# Varying a minibinder against a haloacid dehalogenase

An arginine on a helix of the target, a haloacid dehalogenase from Verrucomicrobiota, sat at the center of this binding site. The starting design, an 81-residue minibinder, met it in three ways at once: with two packed leucines, a hydrogen bond and a salt bridge.

Target sequence: MLRALIFDFDGLMVDTETAIIDAWTRIHADDGFTPRHEVLRALVGHVDFKIDVWSAYPDNHDKAALDLRWRESARRMMYAAPVLPGVESLLAEAKAAGLKLAVASNSSRKHVHGHLRHRKLEQWFDTICTRDEVEHPKPEPDIYRLALTRLGVEPGEAIAFEDSRPGHEAAHRAGLRVIVIPGPSTRHDTFPHAIRQFASMAEATLSALAVLPPDWVAPSPDRV

Starting binder: GRKERRDALNEEHIKVILEYLNIDDAYENAGGNKESPKKLALKKQLDEKKARIEALYAELTKNYPDDPAAQHTYDLWKLLI

This is the structural model for those sequences.
């Protein structure tokens, strides 16, 4: 029986990733430079390389000052971004049905709690699990296992919501059924372990969730 | 000159703040508990950078009170930590 819903934060509840890219792009435009395409591709693909994100700038620019501007601008744009469609409706519906609610995020406590408080969503969640509370980030299952332990539920009693390959893999490794709602940066990815993929959280009503089988795995490649 | 010293201190202030933020990210992403050797080493670095940030802020605001740059940079640091 379904007893809990466990949500990613970044890219699922708020589009924080587009804000990072838009802030970076706007800084280039404000300074009269054109961002390099290979850097944009690396940012969109979430590649964890040491890349010079300011390589379009002449070497005489203060890249530390640019990084500080970027951090501030991205933060401001993230906080201005709305909760993504359907999220608040599902949280309200789930709470009314007596389901337990959790967040499981690769982001820091400060980041996740700050954004949830800003939007008056923090108190909806029975637990909020963040990067600093576990040894390994997604795609390792640590954060989802922590959420399950704190909620006091078995993996088969919960559904995870993710927008990313590492996140959906982490949920799968924790034994959770996982629903994927891809964002702009992940729309071209495949999610072999997702039990369902929606274009928007608005499609993930409780009645849509109630008909999912407990151990149902996304169909093998059947040409979607 | 006085202007060159101010500019050098402001440049260092920005640089040390960014170094702090990068080390803080590493601290938050490190595995293990807060008493692990890795986290203790990062914490020591954070404490050292914090002390330098505060000293630079104090010197800049004391010696260059009409220049808003140090206050702006310091406020950004406080916002981001």
């Amino acid at each position: 029986m379904l007893r809990a819903l466990i949500f990613d934060f970044d890219g699922l509840m708020v589009d924080t990733e587009t804000a990072i890219i838009d802030a970076w792009t706007r800084i280039h435009a404000d300074d009269g430079f054109t961002p390099r395409h290979e850097v944009l591709r690396a940012l969109v693909g979430h590649v964890d390389f040491k890349i010079d994100v300011w390589s379009a700038y002449p070497d005489n620019h203060d890249k530390a000052a640019l990084d500080l501007r970027w951090r501030e601008s991205a933060r401001r744009m993230m906080y201005a971004a709305p909760v993504l469609p359907g999220v608040e409706s599902l949280l309200a519906e789930a709470k009314a049905a007596g389901l337990k609610l959790a967040v499981a995020s690769n982001s820091s406590r400060k980041h996740v709690h700050g954004h949830l408080r800003h939007r008056k969503l923090e108190q909806w969640f029975d637990t909020i699990c963040t990067r600093d509370e576990v040894e390994h980030p997604k795609p390792e299952p640590d954060i989802y296992r922590l959420a399950l332990t704190r909620l006091g539920v078995e993996p088969g009693e919960a559904i995870a919501f993710e927008d990313s390959r590492p996140g959906h893999e982490a949920a799968h490794r924790a034994g959770l059924r996982v629903i994927v709602i891809p964002g702009p940066s992940t729309r071209h990815d495949t999610f072999p372990h997702a039990i369902r993929q929606f274009a928007s959280m608005a499609e993930a009503t409780l009645s849509a969730l109630a008909v999912l089988p407990p151990d149902w795995v996304a169909p093998s490649p059947d040409r979607v | 000159g006085r202007k060159e010293r101010r500019d050098a201190l402001n440049e260092e202030h920005i640089k040390v703040i960014l170094e702090y933020l990068n080390i803080d990210d590493a601290y938050e992403n490190a595995g293990g508990n807060k008493e692990s050797p890795k986290k203790l080493a990062l914490k020591k670095q954070l404490d050292e950078k914090k002390a330098r940030i505060e000293a630079l802020y104090a010197e800049l605001t004391k010696n260059y009170p009409d220049d808003p740059a140090a206050q702006h940079t310091y406020d950004l640091w406080k916002l981001l930590i």

All structures and binding effects here were computed, so they are plausible estimates and not measurements.

The binder's first helix ran from target A64 and A65 past L68 to that arginine, R71, and on to R131. Its third helix and C-terminus met target L68, R71, E72, R75 and K110. Each trial made one mutation in the parent, meaning the best design up to that point.

## Trial 1: I14M

Carrying I14M, the binder was predicted to bind less well than the parent. I14, in the first helix, had rested against target A64 and A65, whereas the methionine variant could not be placed reliably. A compact, branched side chain may suit these small alanines better than a long, flexible one. Isoleucine stayed.

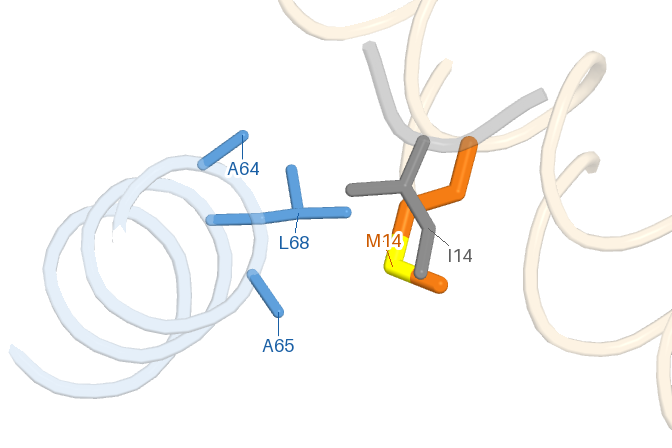
I14M beside target A64, A65 and L68, with the old side chain gray, the new one orange and target residues blue. Each close-up shows one of several predicted models, with close polar atoms joined by dashes; the text goes by what most predictions agree on, which may be fewer bonds.

## Trial 2: E11K

Against the target, the E11K variant performed far better than the parent in the prediction. E11, in the first helix, had no steady partner, and the lysine only grazed target D62. Replacing a negative charge with a positive one near an aspartate may have helped, though so light a contact hardly explains so large a gain. E11K was carried forward.

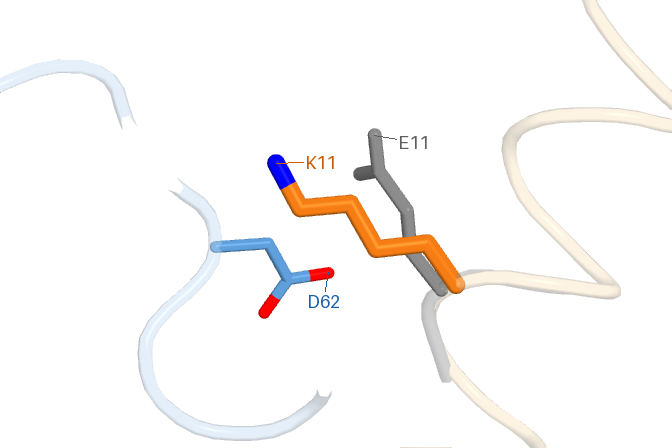
E11K with target D62.

## Trial 3: L18F

With L18F, binding would probably be compromised. Both the leucine and the phenylalanine lay against target A64 and D67 from the first helix, so the contacts did not explain the loss. The ring may have been too bulky for the space, and leucine was retained.

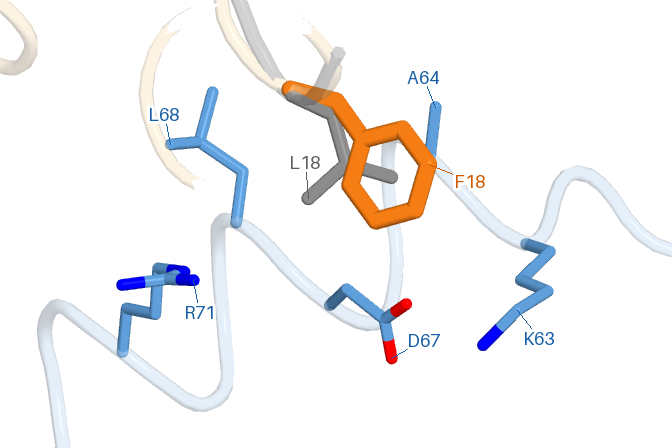
L18F among target A64, D67, L68 and R71.

## Trial 4: I81L

When I81L was put into the binder, predicted affinity held. The C-terminal isoleucine had hydrogen-bonded to target K110 through its backbone, while leucine merely brushed that lysine. Exchanging one hydrophobic side chain for another brought no advantage, and the parent was unchanged.

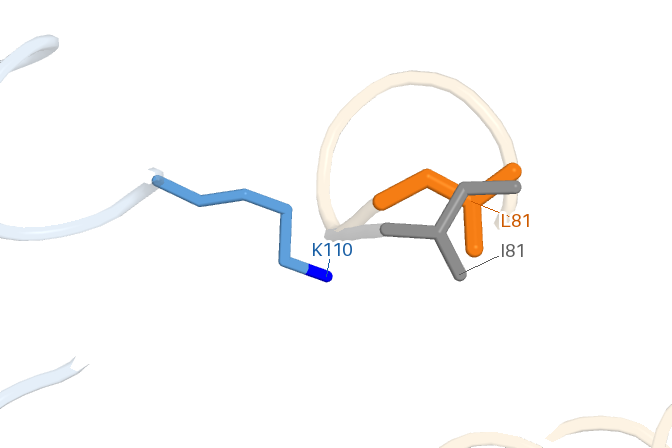
I81L next to target K110.

## Trial 5: I81S

I81S read as a probable gain in affinity. Serine preserved the backbone hydrogen bond to target K110, so no new contact accounted for the improvement. A small polar residue may be more comfortable than isoleucine or leucine at a chain end with little to bury. The mutation was kept.

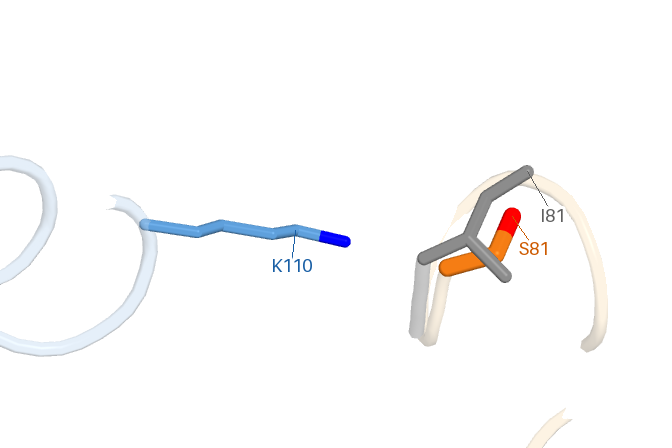
I81S next to target K110.

## Trial 6: L21E

The L21E mutation severely compromised predicted affinity. L21, in the first helix, had leaned on target R71, and with glutamate no dependable binding arrangement emerged. An acid beside an arginine can look attractive, but arginine also offers a hydrocarbon stalk for packing. Glutamate probably gave up that packing and crowded more negative charge next to binder D25. It was dropped.

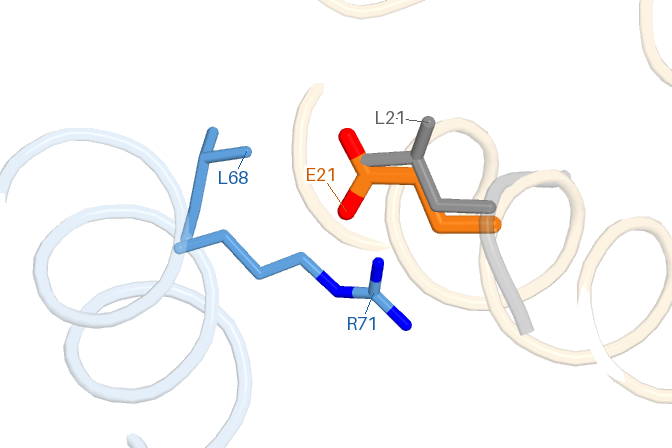
L21E laid onto the parent's pose, with target L68 and R71.

## Trial 7: G32P

With G32P, the binder showed better modelled binding than the parent. The glycine, in the loop after the first helix, had shared a backbone hydrogen bond with target V134. Proline, which has no backbone NH, instead nestled against target E133 and V134. Its ring supplied contact surface and may also have stiffened the loop. G32P joined the parent.

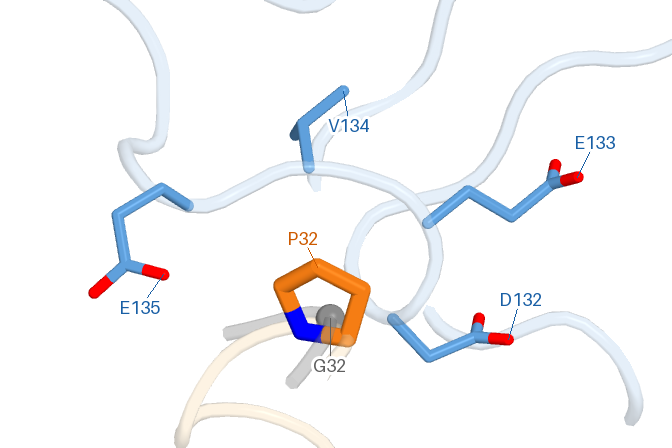
G32P along target D132, E133, V134 and E135.

## Trial 8: N29D

The N29D variant was computed to perform on par with the parent. Near the end of the first helix, aspartate kept the asparagine's backbone hydrogen bond to target R131 and added a salt bridge to it. Elsewhere, binder L79 lost a backbone hydrogen bond to target K110. The new charge pair gave no net benefit, so N29 remained.

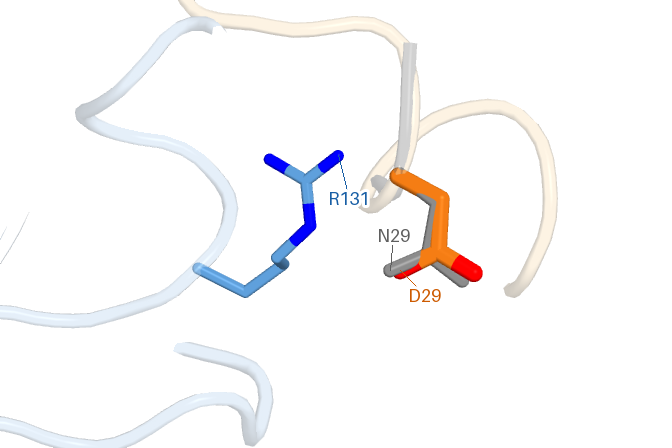
N29D with target R131.

## Trial 9: I17K

Binding would probably be badly damaged by I17K. The first-helix isoleucine had been seen against target L68, and the lysine variant found no convincing position on the target. A leucine surface cannot repay the cost of stripping water from a charged group, which is a likely reason for the loss. I17 stayed.

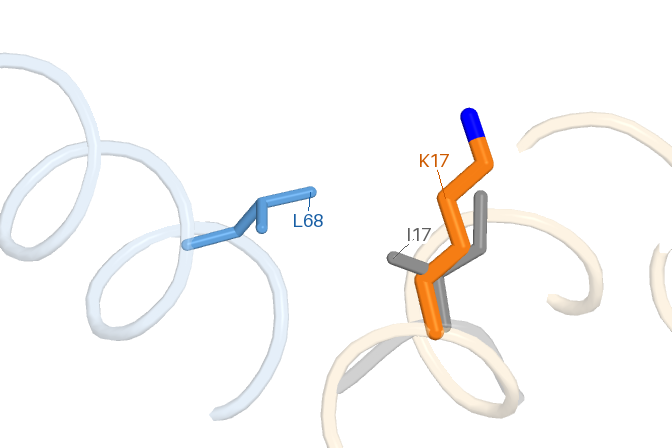
I17K laid onto the parent's pose, with target L68.

## Trial 10: D25Y

When D25Y went into the binder, computed affinity fell. D25 had formed a salt bridge from the first helix to target R71, while tyrosine made no lasting target contact. Binder L18 picked up packing against R71, but that apparently could not replace the charge pair. The aspartate was retained.

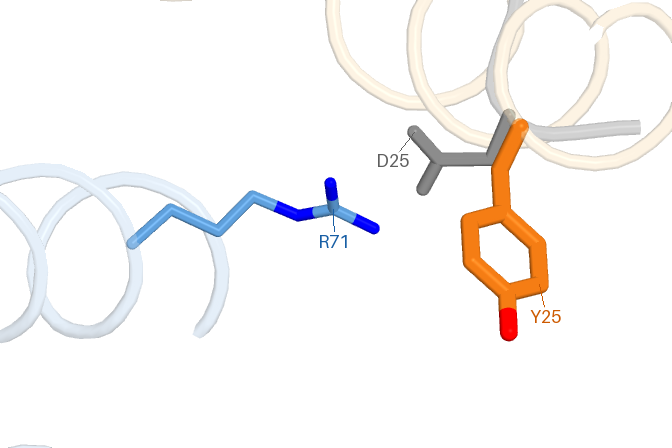
D25Y with target R71.

## Trial 11: N29Q

The prediction for N29Q was no real difference. Glutamine retained the backbone hydrogen bond to target R131, added another hydrogen bond and lay against that arginine. As with N29D, binder L79 lost its bond to target K110, possibly offsetting the local additions. The mutation was not adopted.

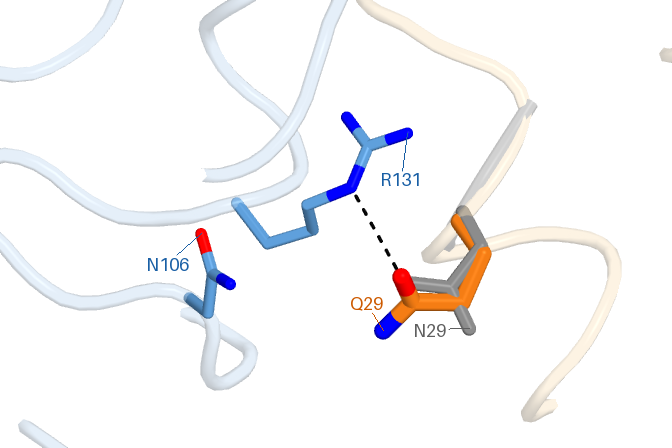
N29Q near target N106 and R131.

## Trial 12: L76H

The L76H mutation reduced modelled affinity. L76, in the third helix, had covered target L68 and E72. Histidine still touched E72 and hydrogen-bonded to it, but no longer packed against L68. Binder D24 gained a salt bridge to target K110, while L79 lost its backbone bond there. The new polar contacts seemed a poor trade for hydrophobic cover, and leucine stayed.

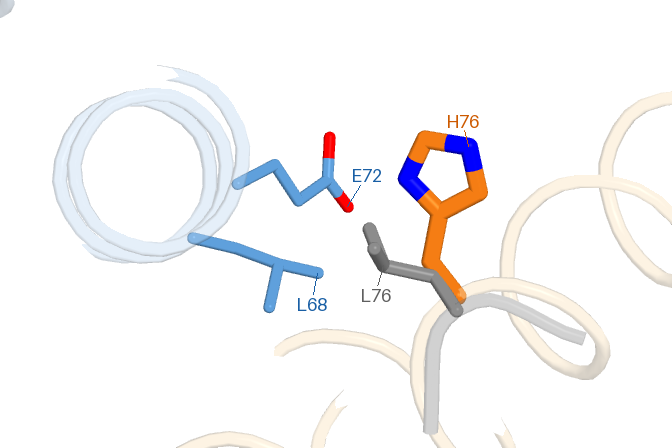
L76H beside target L68 and E72.

## Trial 13: N29E

Carrying N29E, the binder was unchanged in predicted binding. Glutamate made the same backbone hydrogen bond to target R131 as asparagine. Because that bond used the binder's main chain, it could survive a change of side chain, which may explain the tolerance at this position. The parent stood.

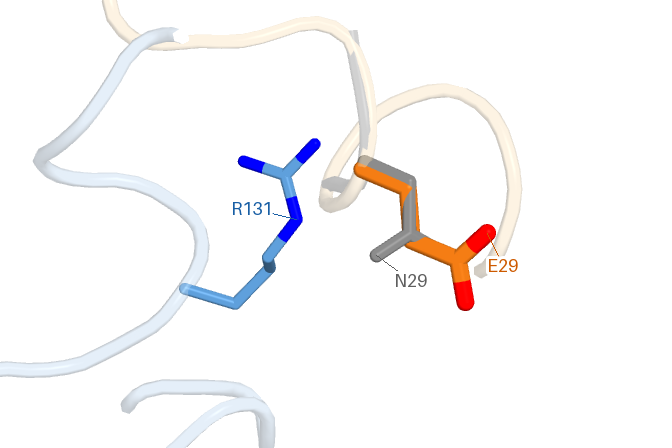
N29E with target R131.

## Trial 14: L80Y

The L80Y variant was predicted to perform far worse than the parent. L80, in the third helix, had lain against target R71 and R75. Tyrosine kept the R75 contact and hydrogen-bonded to the backbone of target R71 and E72, but the packing on R71 disappeared. Binder I14 also lost touch with target L68, suggesting that the larger ring disturbed the wider fit. L80Y was discarded.

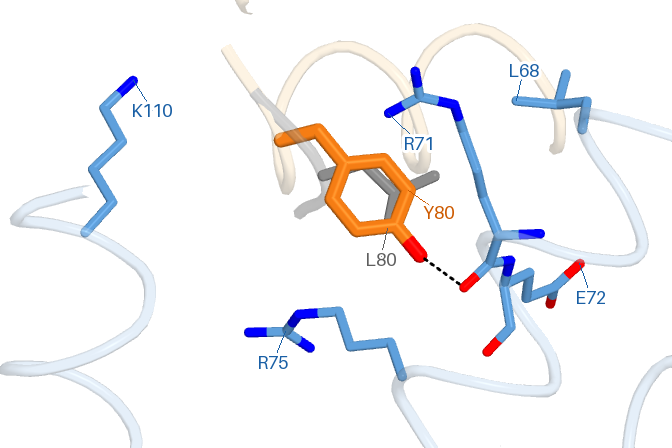
L80Y among target L68, R71, E72, R75 and K110.

## Trial 15: E28Y

With E28Y, binding would probably be about the same. E28, in the first helix, had touched target S108 while sitting near the like charge of D132. Tyrosine removed that pairing and spread across target S108, R131 and D132. The contacts did not explain why this brought no gain, and E28 remained.

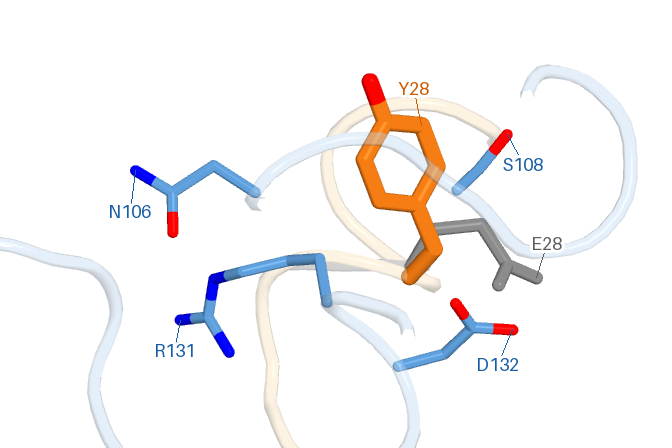
E28Y near target S108, R131 and D132.

## Trial 16: L18V

When L18V was introduced, expected affinity rose. Valine kept the leucine's contacts with target A64 and D67 and added L68. Taken with the loss for phenylalanine, this suggested that a smaller side chain let the first helix sit more snugly against the target. L18V was carried forward.

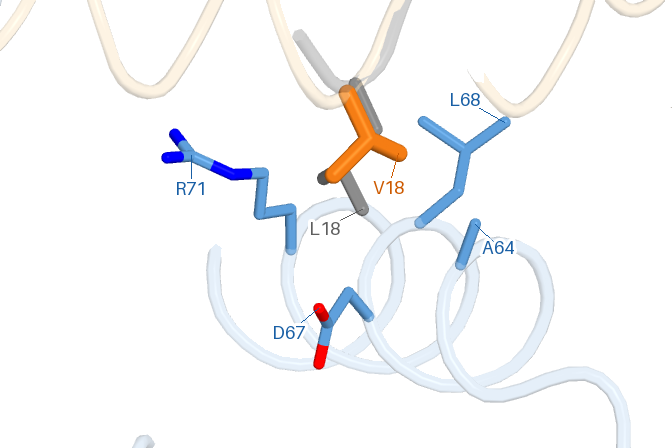
L18V among target A64, D67, L68 and R71.

## Trial 17: N29D

On the new parent, N29D again read as making no real difference to predicted affinity. Here asparagine made two hydrogen bonds to target R131. Aspartate kept only the backbone one, without the salt bridge seen earlier. Side-chain contacts at this position seemed to come and go with little consequence, and N29 was left in place.

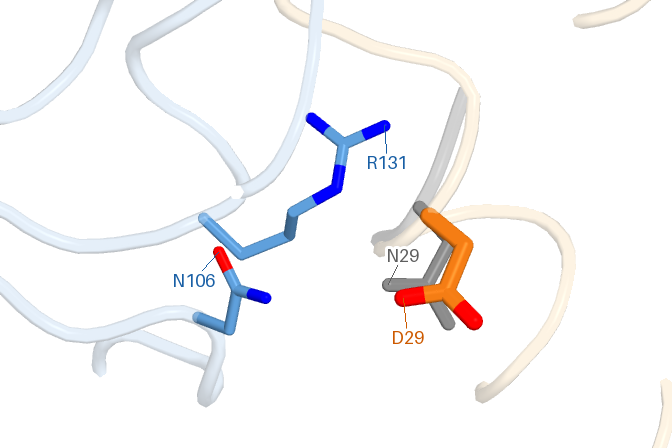
N29D near target N106 and R131.

## Trial 18: I14L

The I14L mutation weakened predicted affinity. Leucine touched target A64, A65 and L68 just as isoleucine had, but binder V18 lost its contact with target D67. Since methionine had also fared worse, the position may favor isoleucine's branching close to the backbone. I14 was retained.

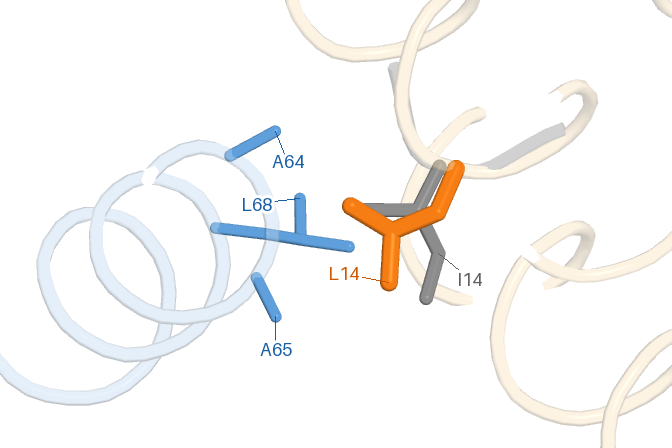
I14L beside target A64, A65 and L68.

## The resulting design: E11K/L18V/G32P/I81S

The best design carried E11K/L18V/G32P/I81S. It was predicted to bind far better than the start, and its interface was modelled with confidence.

Final binder: GRKERRDALNKEHIKVIVEYLNIDDAYENAGPNKESPKKLALKKQLDEKKARIEALYAELTKNYPDDPAAQHTYDLWKLLS

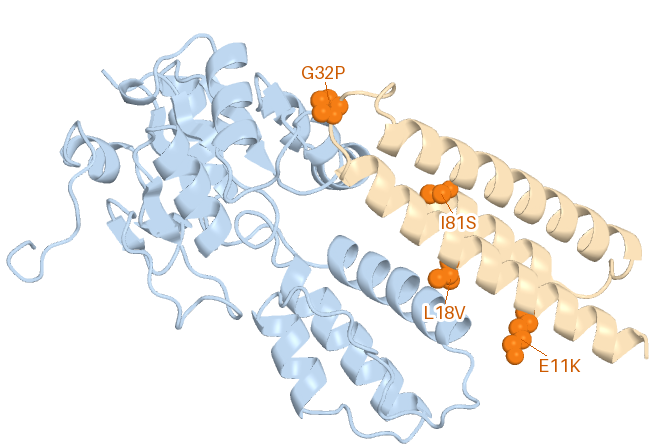
The whole final complex, with the target pale blue, the binder pale orange and side chains that differ from the start as orange spheres.

## What this target wants from a binder

The predictions favored closely fitted aliphatic side chains along the target helix from A64 to R75: isoleucine at binder positions 14 and 17, valine at 18, and leucine at 21, 76 and 80. Target R71 was best served by packing from L21 and L80 together with a salt bridge from D25. Binder N22 also hydrogen-bonded to it but was never varied.

Around the edges, the predictions favored lysine at 11 near target D62, proline at 32 against target E133 and V134, and serine at 81 with its backbone bonded to target K110. Binder positions 28 and 29 tolerated every replacement tried, without benefit.

They disfavored a charge in place of I17 or L21, aromatic rings at 18, 25, 76 or 80, and even conservative replacements of I14. In these models, extra hydrogen bonds did not make up for lost packing at the center of the interface.